Engineer: The target is Phytanoyl-CoA dioxygenase domain-containing protein 1.

Target sequence: MCVQRILYIYTPLILTCLCILQPPKIGAVVSPHQDSTFLYTDPMRLVGFWIALEDCTTTNGCLWFIPKSHTDGITRRMVRNPEGSDPPTIFRGEDRAYRDEEFIPGEVKKGALVLIHGEVVHKSEANRSDKSRHIYTFHMFEQESKWSKENWQQPTEEHPFPSLYTFQ

Starting binder: PDILEFLLKDGLSDDMRKLLIQFIRFLIERSIDDGYDDDPDDFFYIVIFTEDDLREPAKEVTDDDDEDDEVLDVFYRIIQAIIEQ

Structure prediction before any mutation:
Amino acid sequence: MCVQRILYIYTPLILTCLCILQPPKIGAVVSPHQDSTFLYTDPMRLVGFWIALEDCTTTNGCLWFIPKSHTDGITRRMVRNPEGSDPPTIFRGEDRAYRDEEFIPGEVKKGALVLIHGEVVHKSEANRSDKSRHIYTFHMFEQESKWSKENWQQPTEEHPFPSLYTFQ
Amino acid sequence: PDILEFLLKDGLSDDMRKLLIQFIRFLIERSIDDGYDDDPDDFFYIVIFTEDDLREPAKEVTDDDDEDDEVLDVFYRIIQAIIEQ
């Protein structure tokens, strides 16, 4: 049985992490996207950390990305729905289609760290192997940038975004 | 547990936390082109550090070899602690 996990951390100034576990017997596909569509900062200063907890290959759902796709900004935003909670979020802008041949694979060995610019287009394919594939991912952004109030994820007094610069 | 508790309850000394921050900043800054070379291939969009590649940045932010192993160990311990929550 193969299990695929994606873990994210959101940090306004330090480390924020989300872990997404998806059982890959049926294949968990992460469609093409830019992280800043969901995690918008002004100015754009988002960096994703993607850590391979096992070897990642084209058969078990490695990362795929479009080289140099980070230069023209995001094509759309996911924002809190101003009309209520059904649906809780909406998209603004254009859902651009990408050709499969634009993507190259990012195969890596266990223990590798991949840094992902907030505006690079990337995806992962289904894990078609019979073994689990785990990854760990989180995001950071610079203190000087503003976390958008329209982002679904917001810090609270109980659960603030931690800062790496608490020494200051 | 909340994120602040995670960062504080891992028992990091102030010195080790500073080294970890410098290590993370070094990784991000090493990945960013300074912009005066107009070649867009130099501009960061995906950077892959193998596990061995991480040794060099750890050495760049420490004063001795024992500290580079300690910084990496702490980095991966924090990652593991987050996974286990």

Analyst: Every structure and binding outcome here is a computed prediction, not a measurement.

Engineer: The starting binder is our template. Its K18, in helix 2, only grazes target F167. Does K18R disrupt association with the target?

Analyst: Yes, predicted association is disrupted, so the template stays. The mutant has no reliable pose, and so marginal a contact doesn't explain the cost of a replacement that keeps the charge.

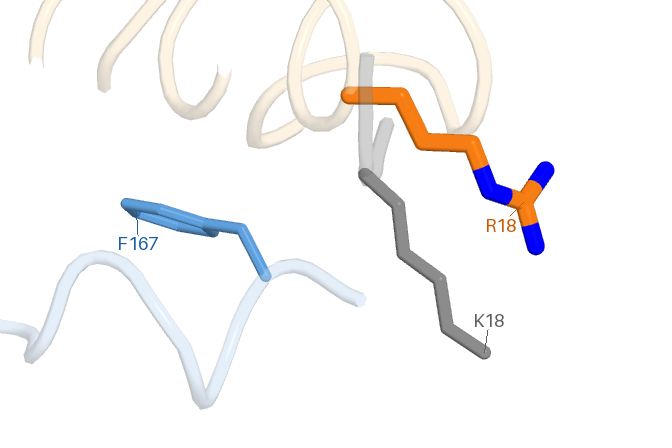
K18R beside target F167, with the old side chain gray, the new one orange and the target blue. Dashes in these pictures mark polar contacts in a single prediction; the text counts only contacts that most of the models share.

Engineer: Next door, binder R17 packs against target F167. Does R17Q weaken binding?

Analyst: Yes, predicted binding is far weaker, with no dependable placement. Arginine's long chain and flat, charged tip may suit the aromatic ring better than shorter, neutral glutamine.

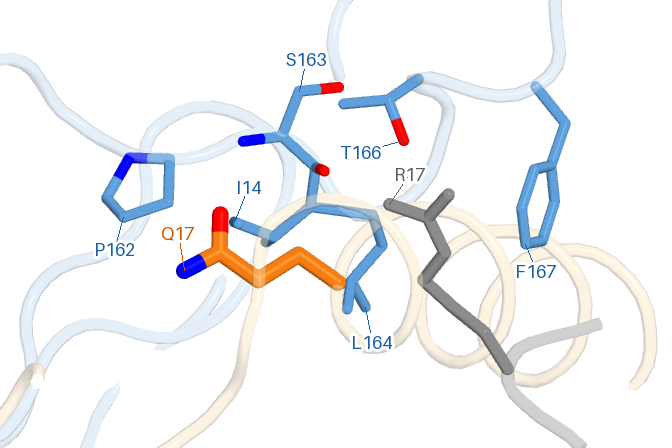
R17Q laid onto the template's pose, near target P162, L164 and F167.

Engineer: In the binder's strand, I46 touches target F65, V114, I116 and V120, and I48 touches target V108 and V114. Binder I83, in helix 4, meets target L53. Are I46V, I48K and I83E together likely to make the binder stickier?

Analyst: No, it is predicted to be far less sticky, and its pose is uncertain. Two charges and a shorter side chain probably suit these hydrophobic contacts poorly, though the blame can't be divided.

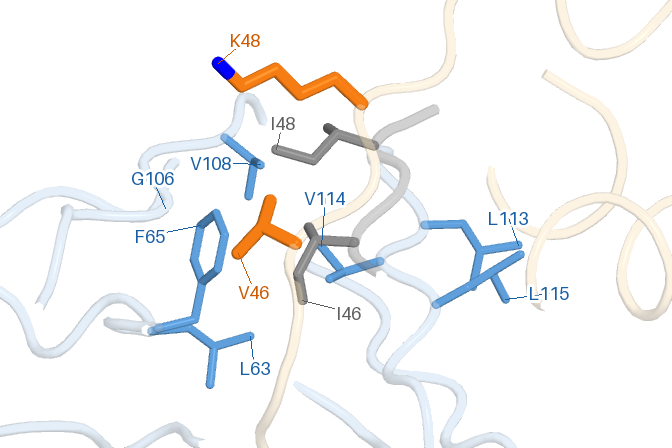
I46V and I48K with target F65, V108 and V114.

Engineer: Now I46V comes with Q22M and L27M in helix 2. Binder Q22 has no lasting contact, and L27 brushes target L113 and L115. Claim: this mutant and the template bind about equally. True or false?

Analyst: False; the mutant is predicted to bind far worse and can't be placed reliably. Both mutants carrying I46V fare badly, hinting that the lost methyl group matters, but neither isolates it.

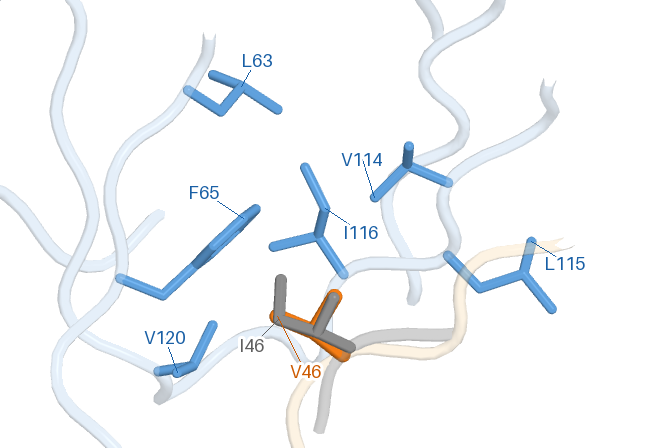
I46V among target F65, V114, I116 and V120.

Engineer: Binder Y76, in helix 4, hydrogen-bonds to the backbone of target G111. Is the Y76F mutant a weaker or stronger partner?

Analyst: Weaker, the prediction suggests, with no clear pose. Phenylalanine keeps the ring but lacks the hydroxyl, so losing that hydrogen bond is the likely cause.

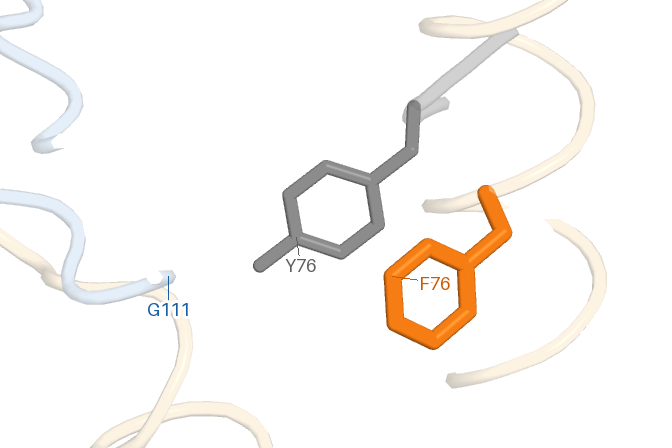
Y76F laid onto the template's pose, beside target G111.

Engineer: Binder I21, in helix 2, rests against target L164 and F167. How should I21F rank against the template?

Analyst: Far below it in predicted binding, with its contacts unresolved. Both side chains are hydrophobic, so shape may be the problem: a rigid ring may not fit where branched isoleucine does.

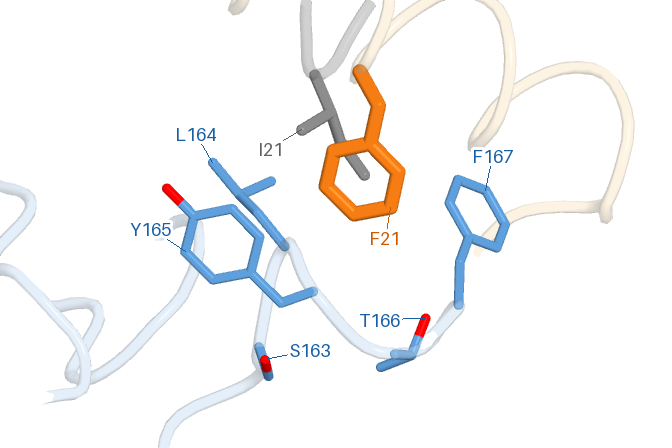
I21F laid onto the template's pose, near target L164, Y165 and F167.

Engineer: Binder D2, in the opening loop, has no persistent target contact. Does D2Q disrupt association?

Analyst: Yes, modelled association is severely disrupted, and no trustworthy pose emerges. A negative charge is removed, but the contacts don't explain the result.

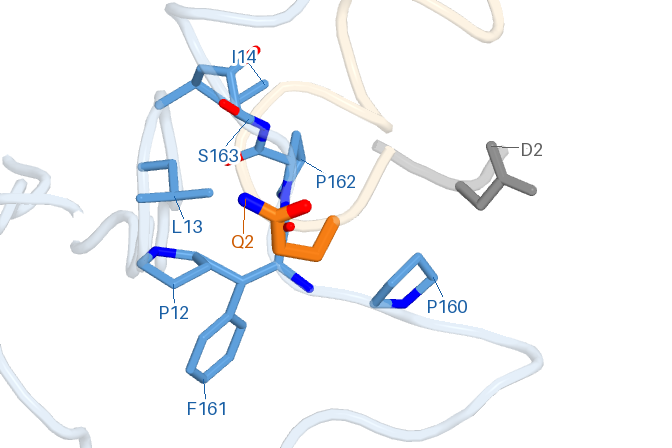
D2Q laid onto the template's pose, near target P12, I14 and P162.

Engineer: Take I24V, F44D and E51L. Binder I24, in helix 2, touches target F49 and M140. The binder's loop residue F44 lies against target V47, L115, I116 and H117, with a backbone hydrogen bond to target H70. Binder E51, in helix 3, skims target K110, G111 and A112. Does the combination weaken binding?

Analyst: Yes, it is predicted to, and the new contacts are uncertain. Reduced hydrophobic packing is plausible, but no single replacement can be blamed.

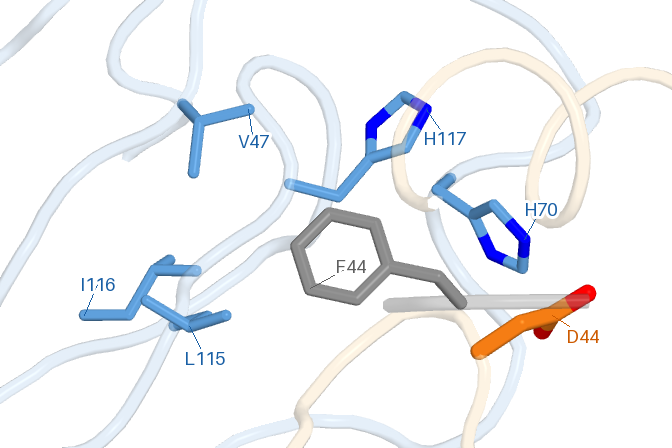
F44D with target V47, H70, L115 and H117.

Engineer: Binder L4, in helix 1, packs against target P162. Is L4R likely to make the binder stickier when joined by D2S and L27F, at positions with little or no contact?

Analyst: No, it is expected to be less sticky, with no convincing pose. Arginine may be a poor partner for the nonpolar proline ring, though the other replacements could contribute.

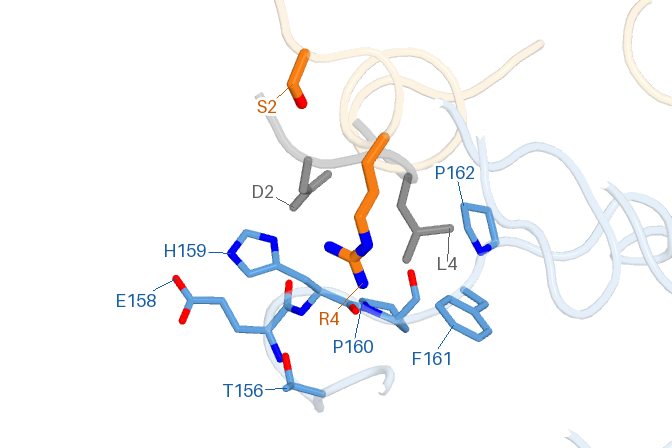
L4R and D2S laid onto the template's pose, near target E158, P160 and P162.

Engineer: Binder D14, in helix 2, makes no regular contact. Claim: the D14F mutant and the template bind about equally. True or false?

Analyst: False; computed binding is worse, and the placement is doubtful. The contacts offer no explanation. The starting binder is still the template.

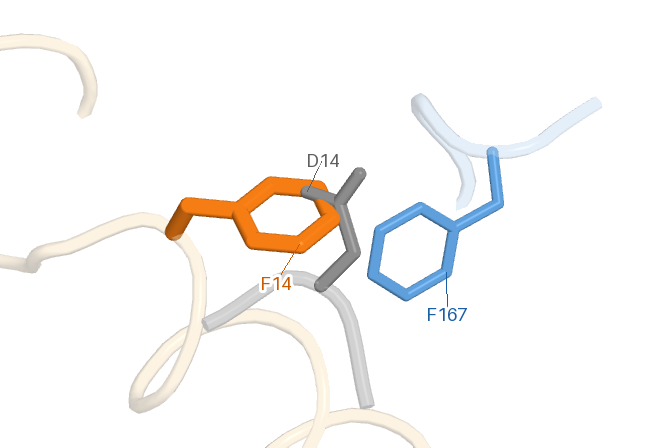
D14F laid onto the template's pose, with target F167.

Engineer: Consider I28Y, F44D and I48Y. Binder I28, in helix 2, touches target F49. Binder F44 covers the patch around target L115, and I48 meets target V108 and V114. Is this mutant a weaker or stronger partner?

Analyst: Far stronger, by prediction, and it becomes the template. Binder Y28 hydrogen-bonds to the backbones of target R45 and E142 and packs against target V47, F49, M140 and F141. Binder Y48 keeps isoleucine's partners and adds target G106, while D44 only brushes target P67, K68, H70 and V120.

The pose also shifts. Binder R25 gains a hydrogen bond to target Y165, and binder L27 and S31 settle against target F49 and V47, respectively. Binder F43 and Y45 lose their packing against target H70 and K68. Tyrosine at 28 plausibly helps by pairing a broad ring with a polar tip, but no replacement is isolated, and F44D also appears in a mutant predicted to bind worse.

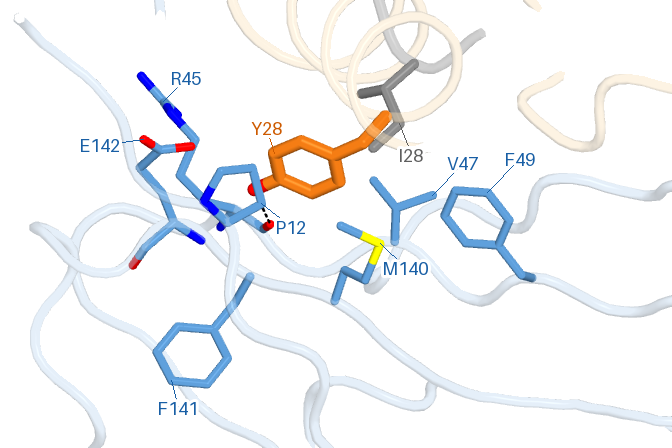
I28Y among target R45, V47, F49, M140 and E142.

Engineer: In this template, binder I83 still sits against target L53. How should I83K rank?

Analyst: Far below the template in predicted binding, without a reliable pose. The site probably needs a nonpolar side chain, which also fits the earlier mutant containing I83E.

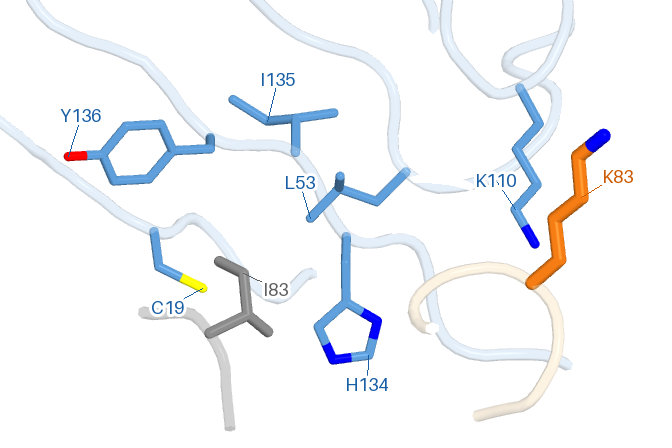
I83K laid onto the template's pose, near target C19, L53 and Y136.

Engineer: Binder I3, in helix 1, makes a backbone hydrogen bond to target Y136. In helix 2, binder R17 lies against target F167, and E29 grazes target Y10. Do I3A, R17Y and E29Q together disrupt association?

Analyst: Yes, predicted association suffers greatly, and the new contacts can't be assigned. As with R17Q, losing arginine may be costly, even with a ring in its place, but the other replacements cloud that inference.

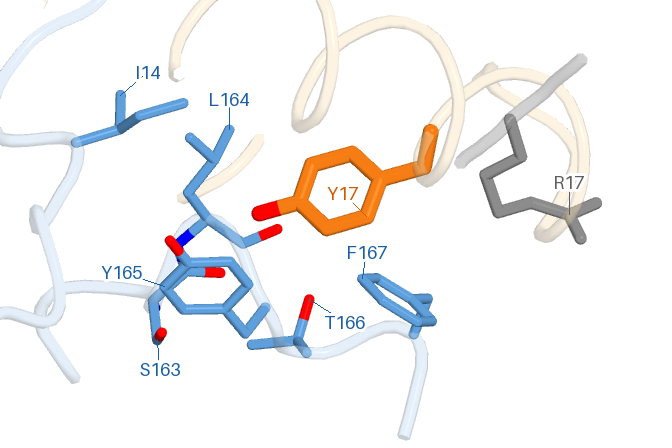
R17Y laid onto the template's pose, near target L164 and F167.

Engineer: Binder Y45, in the loop before the strand, shares a backbone-to-backbone hydrogen bond with target H117. Does Y45G weaken binding?

Analyst: No, it strengthens predicted binding, and this mutant becomes the template. Glycine keeps that bond, which needs no side chain. Binder F43 regains its packing against target H70, while binder D44 packs against target P67 and forms a backbone hydrogen bond with target K68. Binder Y36 loses a hydrogen bond to target H117, and binder F75 loses its packing against target I51. Glycine's small size and flexibility may let the loop settle closer.

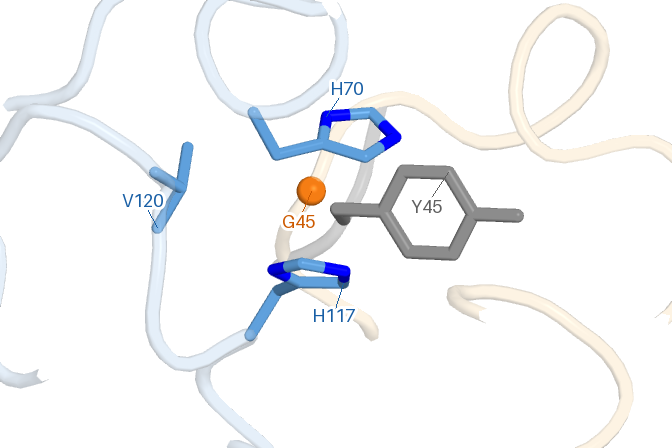
Y45G with target H70, H117 and V120.

Engineer: Binder E29, in helix 2, now has no consistent contact. Is E29R likely to make the binder stickier?

Analyst: No, it is predicted to be far less sticky, so the template stays. The new arginine lies near target R5, suggesting repulsion between positive charges, and the pose moves. Binder R17, L20 and Y28 gain packing against target Q168, L164 and R45, respectively, while binder D2, I21 and I24 lose it against target C17, F167 and L164.

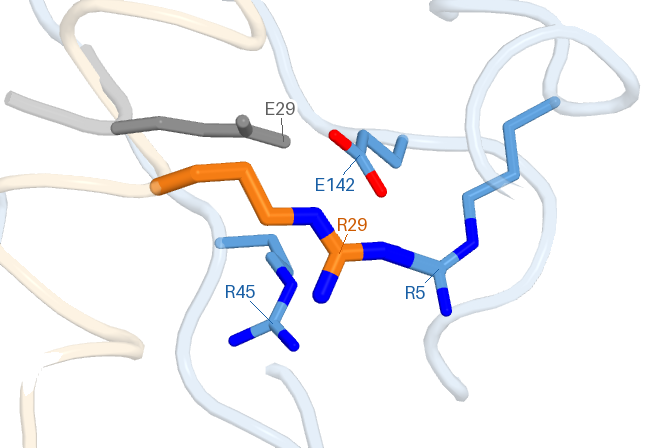
E29R with target R5, R45 and E142, the template laid onto the mutant's pose.

Engineer: Which design is best overall?

Analyst: The one carrying I28Y, F44D, Y45G and I48Y. It is predicted to bind far better than the start, with a confidently modelled interface.

Final binder: PDILEFLLKDGLSDDMRKLLIQFIRFLYERSIDDGYDDDPDDFDGIVYFTEDDLREPAKEVTDDDDEDDEVLDVFYRIIQAIIEQ

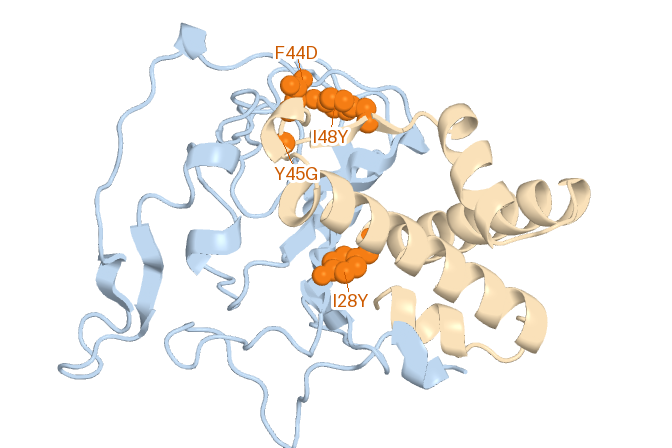
The final complex, with the target pale blue, the binder pale orange and the side chains that differ from the start as orange spheres.

Engineer: What does this target want from a binder?

Analyst: The predictions favor backbone pairing surrounded by fitted hydrophobic side chains. Binder G45, V47 and F49 pair with target H117, L115 and L113, with glycine preferred to tyrosine at 45. Alongside, binder I46 and Y48 cover the nonpolar surface around target F65.

On the binder's helices, they favor tyrosines that reach the target's backbone, at 76 and probably 28. They also favor arginine at 17 and isoleucine at 21 against target F167, and nonpolar side chains at 24, 79 and 83 against target M140, I51 and L53, respectively.

They argue against a charge at binder position 83, a bulky ring at 21, a positive charge at 29 and, less certainly, a shorter side chain at 46. Even binder residues with little apparent contact, such as D2, D14 and K18, should not be assumed free to change.